# Working a Mixed Surface: Binder Design Against a DUF6924 Domain Protein

How does a small protein hold a surface that is greasy in one spot and charged in the next? The site here poses that problem. A target helix offers leucine, alanine and isoleucine side chains, but a glutamate sits among them. The loop that follows carries an asparagine and an aspartate, and other nearby loops add more acidic residues, a leucine and a few exposed backbone groups. A binder needs nonpolar side chains of the right size, positive charge in the right places, and backbone groups free to hydrogen-bond.

The target is the DUF6924 domain-containing protein from the yeast-like fungus Aureobasidium pullulans. The binder is a minibinder of 68 residues. Nothing here is measured: the structures are models, and each verdict on binding comes from a score predicted for the interface.

Target sequence: MASTSTKQLEDTLPLQDPRHGQFADTLGKQWPIYTLVAFDDQELQQLESDINKAEDSTGQSVLITTPNLSNRTLRDIYEHHIQHREKDDKIHPTLFIVADQKDYQTRGVLVIDLQVMTDTSQDVIGVLRCGSDDADLYCANLEIGNVDFIDYKEEEQRLWGGDNPYQTQRYFSKDPSLPAASDD

Starting binder sequence: MSLSKKERQKAFLKELDEILKSLPEGKSITKKELRELAKKYGVDIKGKEMVIQIRALLIKYGKGVVKQ

Folding the sequences together gives this model.
Amino acid sequence: MASTSTKQLEDTLPLQDPRHGQFADTLGKQWPIYTLVAFDDQELQQLESDINKAEDSTGQSVLITTPNLSNRTLRDIYEHHIQHREKDDKIHPTLFIVADQKDYQTRGVLVIDLQVMTDTSQDVIGVLRCGSDDADLYCANLEIGNVDFIDYKEEEQRLWGGDNPYQTQRYFSKDPSLPAASDD
Amino acid sequence: MSLSKKERQKAFLKELDEILKSLPEGKSITKKELRELAKKYGVDIKGKEMVIQIRALLIKYGKGVVKQ
Repeated sequence: MASTSTKQLEDTLPLQDPRHGQFADTLGKQWPIYTLVAFDDQELQQLESDINKAEDSTGQSVLITTPNLSNRTLRDIYEHHIQHREKDDKIHPTLFIVADQKDYQTRGVLVIDLQVMTDTSQDVIGVLRCGSDDADLYCANLEIGNVDFIDYKEEEQRLWGGDNPYQTQRYFSKDPSLPAASDD
Repeated sequence: MSLSKKERQKAFLKELDEILKSLPEGKSITKKELRELAKKYGVDIKGKEMVIQIRALLIKYGKGVVKQ
């Protein structure tokens, strides 16, 4: 089952959307887990368990299986999430997890943050890849503000850098007007 | 006579509770203040146990962590 490249998925999302600013400081919600690849029921239960029951997980992520978004785009998930958060006040409105790889245990999952703040911009839409065993805790730290999104992006670059096809390509720095490339 | 990791965590959470309780309506703790408190007690606030406890206190007092 060939997957769409991470860059192709990321390119479907807007760079920024100020609609998300209304949800600043939201606490005590569950982080949705969406899927872009087909999983059967047992695989779905394993995915939720691998995210929620990892040693360092808080257990606050929730698997979302309806509608079936397999073989769609991150844009489709994003648009669904916007509708979903209007109907369900238990889900976090701006933080969610996407399983975009059948072999997520090796290739990781995506964490999407709709409220990345940079020095020059608010409500920037960020995408990062991390291990499935890290995703729930990453969401928890982002939710309470312990970690800036860019700090997790720097960790991704360290762990997944080089020519790894699964690392995210949407790089953010604390000053997004500066090039991301190392130069000296 | 240094405090254990568990004792430092407990002291951090006690002071955080007192800070959040004393804040005026509409005010919250900043990231800088939270990180400075963590440094004071030598605790790692990013780990599962501390994140759960910090999150519970923030929810208890209806506070967020402001980004300054």

The starting binder is the first template. Each round tests one swap on the current template, and a swap is carried forward only if it is predicted to do better. Try to guess each answer before reading on.

## Round 1: Val51→Ala

Can I order Val51→Ala without worrying about losing binding?

No, binding likely drops, and by a large margin, so the template stays as it is. Val51 sits on the binder's third helix, where it rests against Leu137 and Ala140 of the target's helix. With alanine, the model no longer settles on a trustworthy arrangement, so there are no new contacts to read. Alanine is nonpolar too, but smaller, and the likely cost is lost contact with that greasy patch.

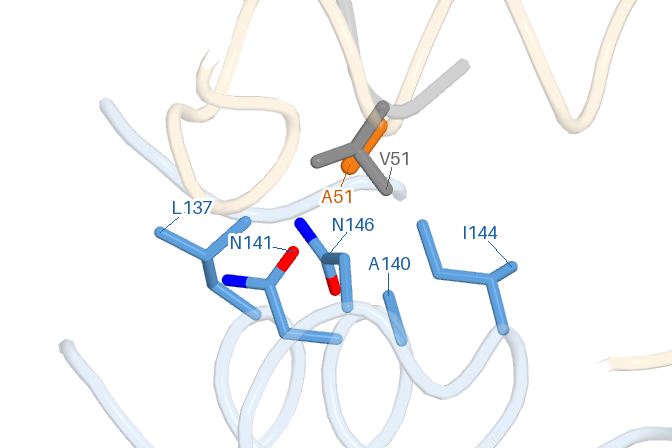
Close-up of Val51→Ala, with the old side chain in gray, the new one in orange and target residues Leu137, Ala140, Asn141, Ile144 and Asn146 in blue. Here and below, any dashes link polar atoms that lie close in one sampled model; some don't hold up in repeat predictions, and the text doesn't count them.

## Round 2: Lys46→Leu

Classify the Lys46→Leu variant as affinity-enhancing, affinity-reducing, or neutral toward the target.

Neutral, by prediction, so the template is kept. Lys46 lies in the loop before the third helix. Its backbone hydrogen-bonds to the target's Asn141, and its side chain lies against Val147. Leucine keeps both contacts. The lysine's charge has no acidic partner in the model, which probably explains why losing it costs so little.

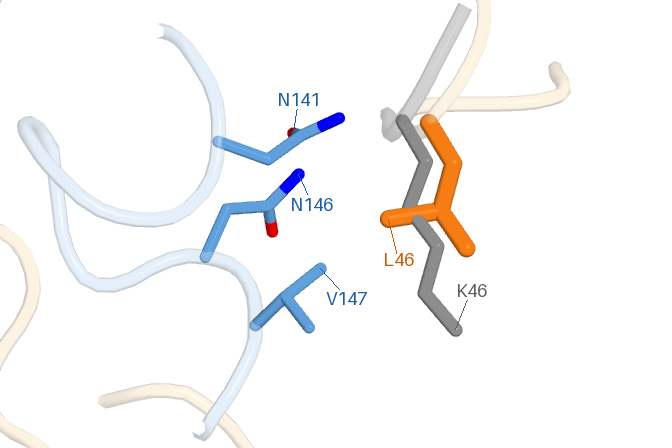
Close-up of Lys46→Leu, with target residues Asn141, Asn146 and Val147.

## Round 3: Arg35→Asn

Tell me whether the Arg35→Asn variant gains or loses affinity for the target.

Neither; the predicted affinity is about the same, and the template does not change. That may surprise you, because Arg35, on the second helix, has visible work to do. Its side chain hydrogen-bonds to the backbone of the target's Asn146 and forms a salt bridge with Asp148. Asparagine keeps neither contact. One plausible reason is that the binder's Lys31 also pairs with Asp148, so the acid still has a positive partner.

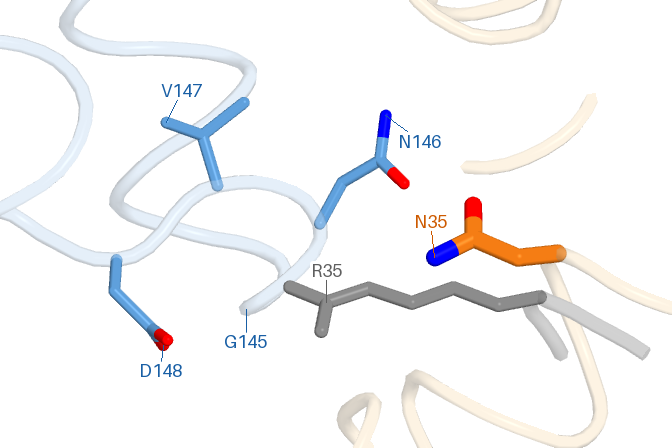
Close-up of Arg35→Asn, with target residues Gly145, Asn146, Val147 and Asp148.

## Round 4: Arg55→Asp

Can I order Arg55→Asp without worrying about losing binding?

No, a large drop in binding is predicted, and the template stands. Arg55, on the third helix, is the busiest residue in the starting interface. It forms a salt bridge with the target's Glu143, hydrogen-bonds through its side chain to the backbone of Lys29, and lies against Gly28, Trp31 and Ile144. With aspartate the model finds no reliable placement. The swap replaces a positive charge with a negative one opposite a glutamate, so attraction probably turns into repulsion.

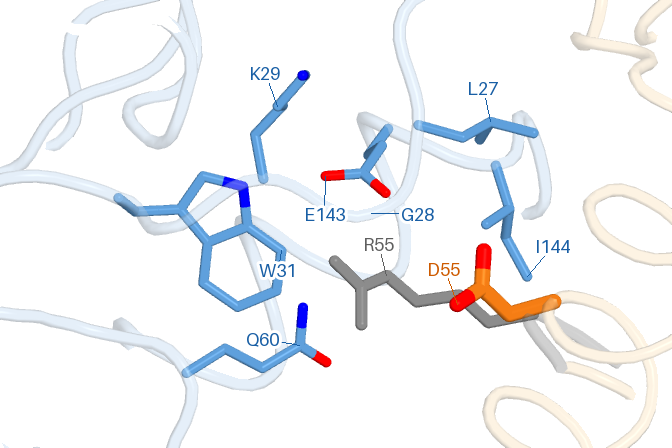
Close-up of Arg55→Asp, with target residues Leu27, Gly28, Lys29, Trp31, Gln60, Glu143 and Ile144.

## Round 5: Lys63→Met

Classify the Lys63→Met variant as affinity-enhancing, affinity-reducing, or neutral toward the target.

Affinity-enhancing, by prediction. Met63 is carried forward into a new template. Position 63 is in the loop after the third helix, at the edge of the interface, and both the old and the new side chain only graze the target's Leu27. Elsewhere, the binder's Lys67 loses its contact with the target's Met117. Nothing in these contacts accounts for the gain, so treat it as a result without an explanation.

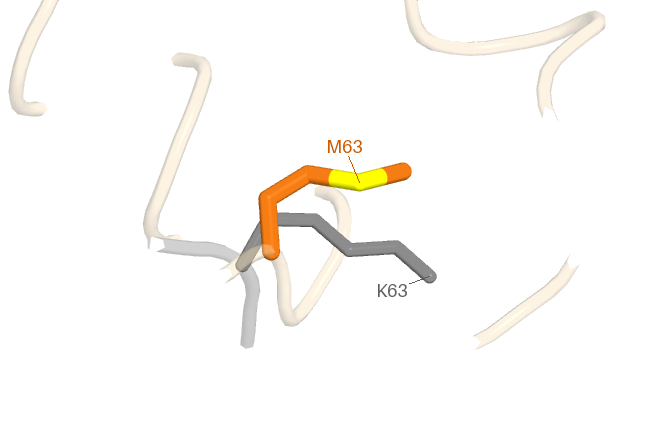
Close-up of Lys63→Met, where no target residue is close enough to be drawn.

## Round 6: Ile45→His

Tell me whether the Ile45→His variant gains or loses affinity for the target.

It gains affinity, according to the prediction, and His45 joins Met63 in the template. Ile45 sits in the loop before the third helix. Its backbone hydrogen-bonds to the target's Asn146, and its side chain leans on the same residue. Histidine keeps the backbone bond but gives up the side-chain contact. Perhaps a polar ring is simply more at ease than a greasy chain beside a polar asparagine.

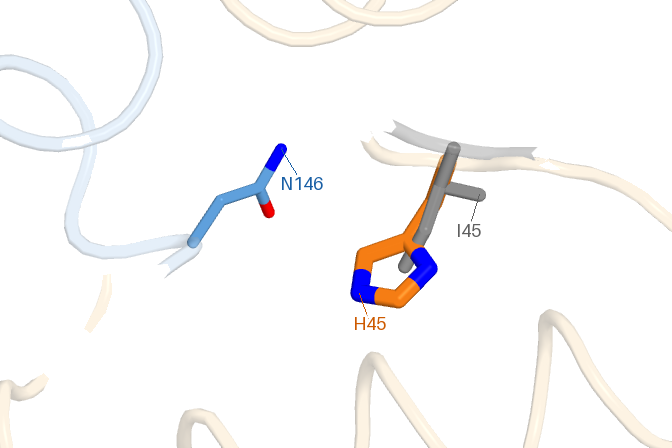
Close-up of Ile45→His, with target residue Asn146.

## Round 7: Val51→His

Can I order Val51→His without worrying about losing binding?

No, binding is expected to fall sharply, so the template is unchanged. Val51 now rests against the target's Ala140, and with histidine the model again offers no dependable pose. Histidine is both larger and more polar than valine. Either property could be a poor match for a small nonpolar neighbor, and this swap cannot tell them apart.

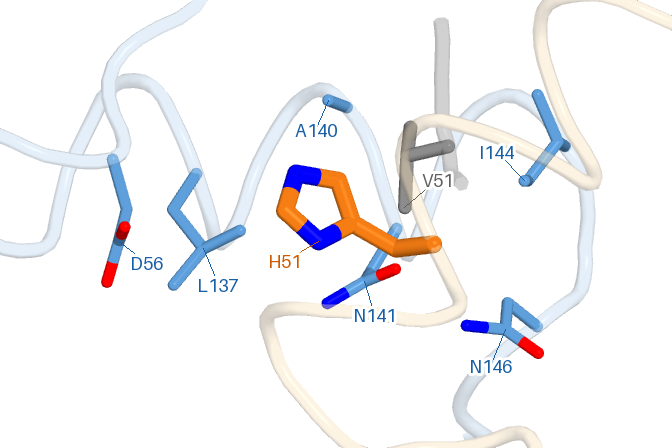
Close-up of Val51→His, with target residues Asp56, Leu137, Ala140, Asn141, Ile144 and Asn146.

## Round 8: Val51→Met

Classify the Val51→Met variant as affinity-enhancing, affinity-reducing, or neutral toward the target.

Affinity-reducing, and strongly so in the prediction; valine stays in the template. Methionine is nonpolar, and it touches more of the target than valine does: Leu137 and Asn141 as well as Ala140. Meanwhile the binder's Ile54 loses its contact with Ile144. The longer side chain may gain its own contacts at the expense of its neighbors' fit.

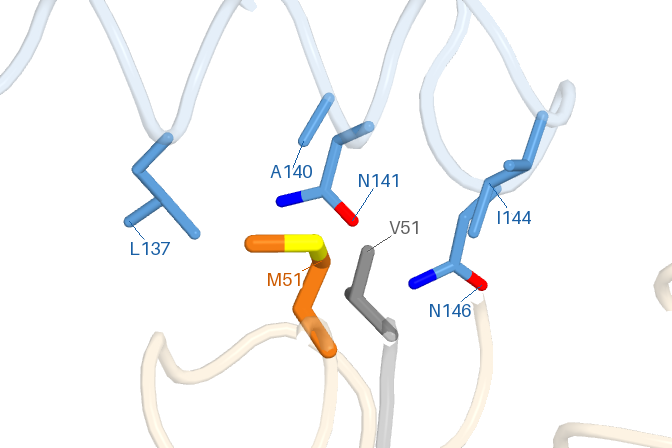
Close-up of Val51→Met, with target residues Leu137, Ala140, Asn141, Ile144 and Asn146.

## Round 9: Leu58→Lys

Tell me whether the Leu58→Lys variant gains or loses affinity for the target.

It loses affinity, by prediction, and the template holds. Leu58, on the third helix, presses against the target's Ile144. Lysine hydrogen-bonds to that residue's backbone instead and lies along Leu27, while the binder's Val65 also lets go of Ile144. The new hydrogen bond does not appear to make up for the lost nonpolar contact with the isoleucine.

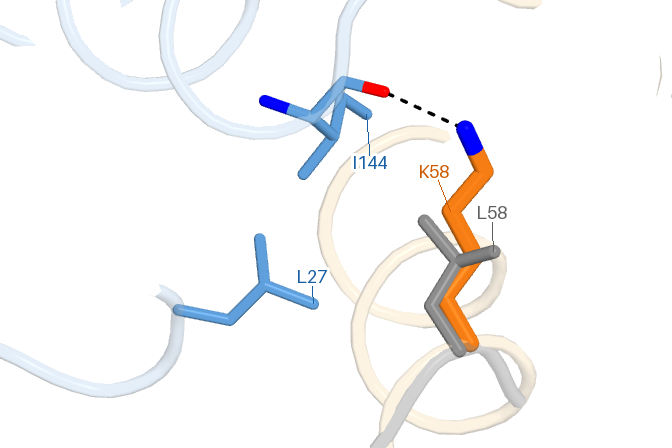
Close-up of Leu58→Lys, with target residues Leu27 and Ile144.

## Round 10: Leu34→Tyr

Can I order Leu34→Tyr without worrying about losing binding?

No, binding likely drops, so the template keeps its leucine. Leu34, on the second helix, only just reaches the target's Asn146. Tyrosine does more on paper, with a hydrogen bond to Asn146 and close contact with it, and the binder's Arg55 picks up Trp31. The contacts therefore point the opposite way from the verdict, and they don't explain it.

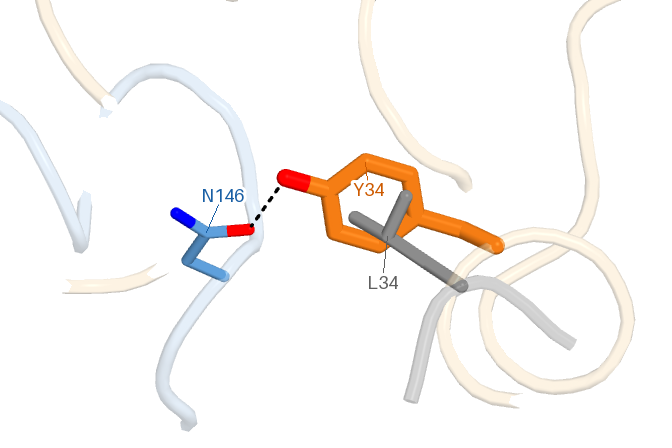
Close-up of Leu34→Tyr, with target residue Asn146.

## Round 11: Leu58→Ile

Classify the Leu58→Ile variant as affinity-enhancing, affinity-reducing, or neutral toward the target.

Affinity-reducing, with a large predicted loss, and the template is unchanged. Leucine and isoleucine have the same atoms in a different branching pattern, yet the contact moves from the target's Ile144 to Leu27. As with lysine at this position, side-chain packing against Ile144 disappears, which is the likeliest common cause.

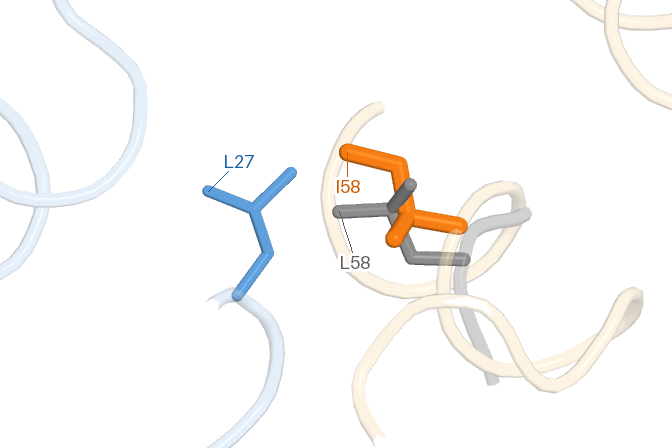
Close-up of Leu58→Ile, with the old binder laid onto the new pose and target residue Leu27 drawn.

## Round 12: Gly64→Glu

Tell me whether the Gly64→Glu variant gains or loses affinity for the target.

It is predicted to lose affinity, so Gly64 remains in the template. This glycine, in the loop after the third helix, comes only marginally near the target's Asp25. Glutamate hydrogen-bonds through its side chain to the backbone of Asp25 and touches Leu27, and the binder's Lys31 gains a salt bridge with Asp151. But the swap also sets a negative charge close to that of Asp25, and this repulsion may outweigh the new contacts.

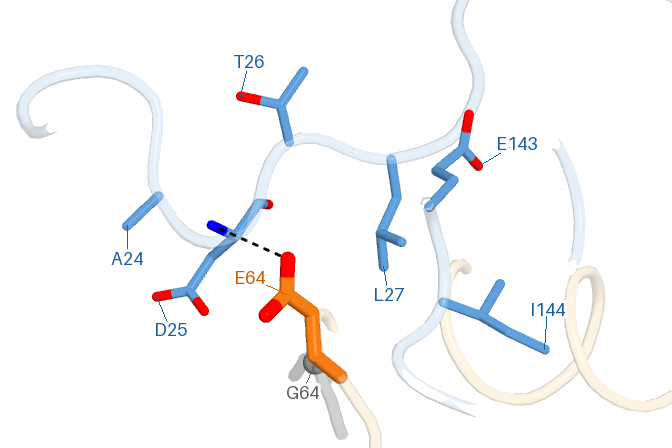
Close-up of Gly64→Glu, with target residues Ala24, Asp25, Thr26, Leu27, Glu143 and Ile144.

## Round 13: Arg55→Phe

Can I order Arg55→Phe without worrying about losing binding?

No, the model expects a large loss, and the arginine stays in the template. Here Arg55 pairs with the target's Glu143 and lies against Ile144. Phenylalanine could in principle suit the isoleucine, but it has no charge to offer the glutamate, and no trustworthy pose emerges. Like aspartate before it, it removes the positive charge, which is probably what matters.

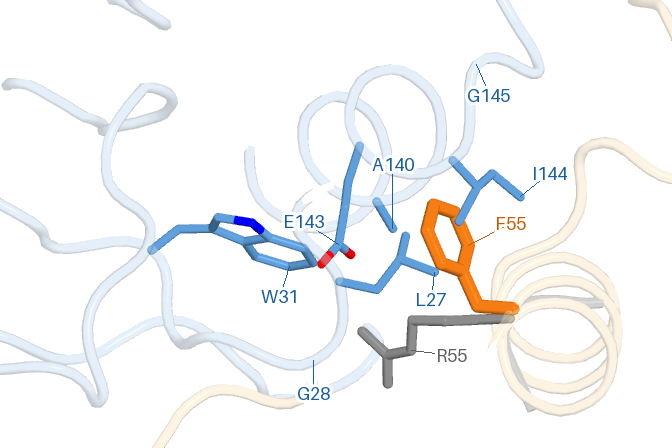
Close-up of Arg55→Phe, with the variant laid onto the earlier design's pose and target residues Leu27, Gly28, Trp31, Ala140, Glu143, Ile144 and Gly145 drawn.

## Round 14: Val66→Ile

Classify the Val66→Ile variant as affinity-enhancing, affinity-reducing, or neutral toward the target.

Affinity-enhancing, by prediction, and Ile66 joins Met63 and His45 in the template. Val66, near the end of the chain, has no lasting contact with the target. Isoleucine lies against Ile144, Gly145 and Asn146, and its backbone hydrogen-bonds with the backbone of Ile144. The binder's Gln68 also gains a hydrogen bond to Asp148. The slightly larger nonpolar side chain probably helps this tail settle onto the target.

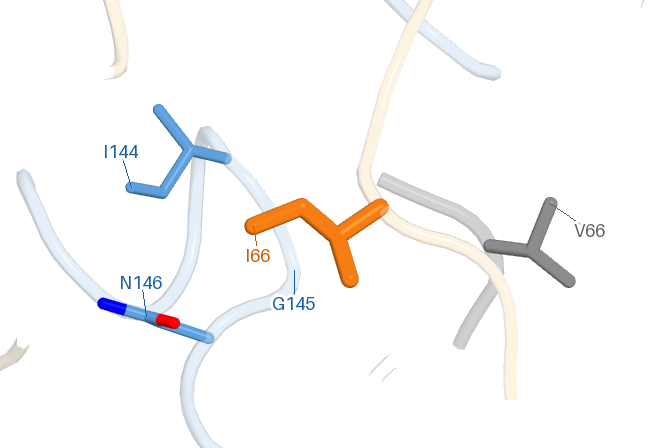
Close-up of Val66→Ile, with the old binder laid onto the new pose and target residues Ile144, Gly145 and Asn146 drawn.

## Round 15: Ile66→Lys

Tell me whether the Ile66→Lys variant gains or loses affinity for the target.

It loses affinity, the prediction says, and the template keeps Ile66. Lysine holds none of the isoleucine's contacts. The binder's Val65 takes over the backbone pairing with Ile144 but leaves Asp25 and Leu27, and Gln68 loses Asp148. A charged side chain is probably a poor substitute for a nonpolar one beside Ile144.

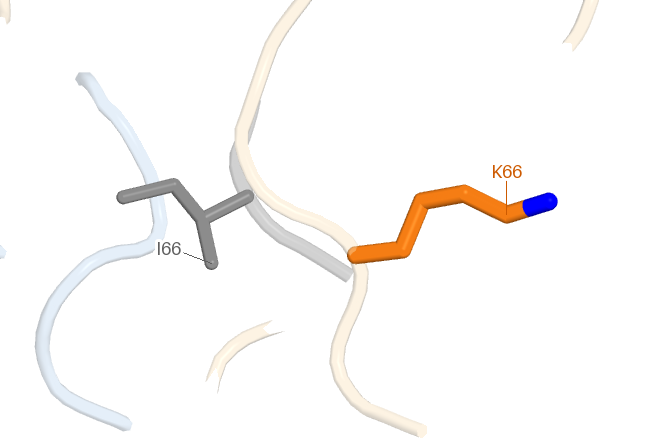
Close-up of Ile66→Lys, with the old binder laid onto the new pose and no target residue close enough to be drawn.

## The design that comes out ahead

The overall best is the starting binder with Lys63→Met + Ile45→His + Val66→Ile. It is predicted to bind far better than the start, and its modelled interface is a confident one. Whether it binds in reality is unknown.

Final binder sequence: MSLSKKERQKAFLKELDEILKSLPEGKSITKKELRELAKKYGVDHKGKEMVIQIRALLIKYGMGVIKQ

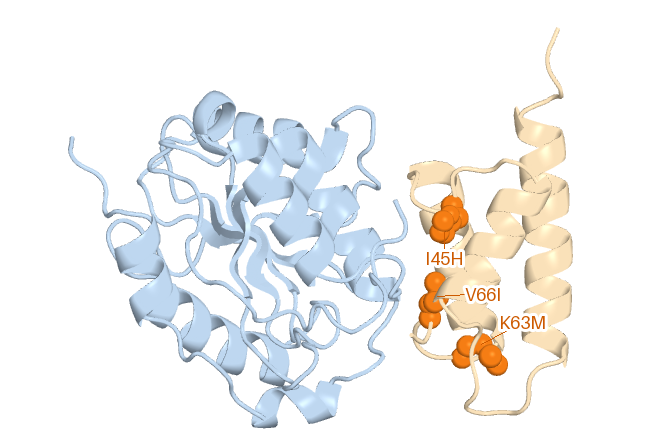
The whole final complex, with the target in pale blue, the binder in pale orange and the side chains that differ from the start shown as orange spheres.

## What this target wants from a binder

The predictions favor a third helix that is left largely alone. Position 51 wants valine: alanine, histidine and methionine all cost a great deal against the patch around Ala140. Position 55 wants arginine, whose positive charge answers Glu143; neither an acid nor an aromatic ring replaces it. Position 58 wants leucine, packed against Ile144, and even isoleucine falls far short.

The chain's end can contribute too. Position 66 favors isoleucine over both valine and lysine, consistent with a need for a nonpolar side chain large enough to reach Ile144 and its neighbors.

In the loop before the third helix, the backbone carries much of the load. Positions 45 and 46 keep their backbone hydrogen bonds to Asn146 and Asn141 when their side chains change. Histidine is favored over isoleucine at 45, while lysine and leucine do about equally well at 46. At 35, arginine can give way to asparagine at little predicted cost, despite its salt bridge.

Avoid adding negative charge at 64, near Asp25, and avoid tyrosine at 34, though the contacts don't say why. Methionine at 63 is favored, also without a clear reason. Above all, don't judge a swap by how many contacts it adds: methionine at 51, tyrosine at 34 and glutamate at 64 all gain some, and all are predicted to bind less well.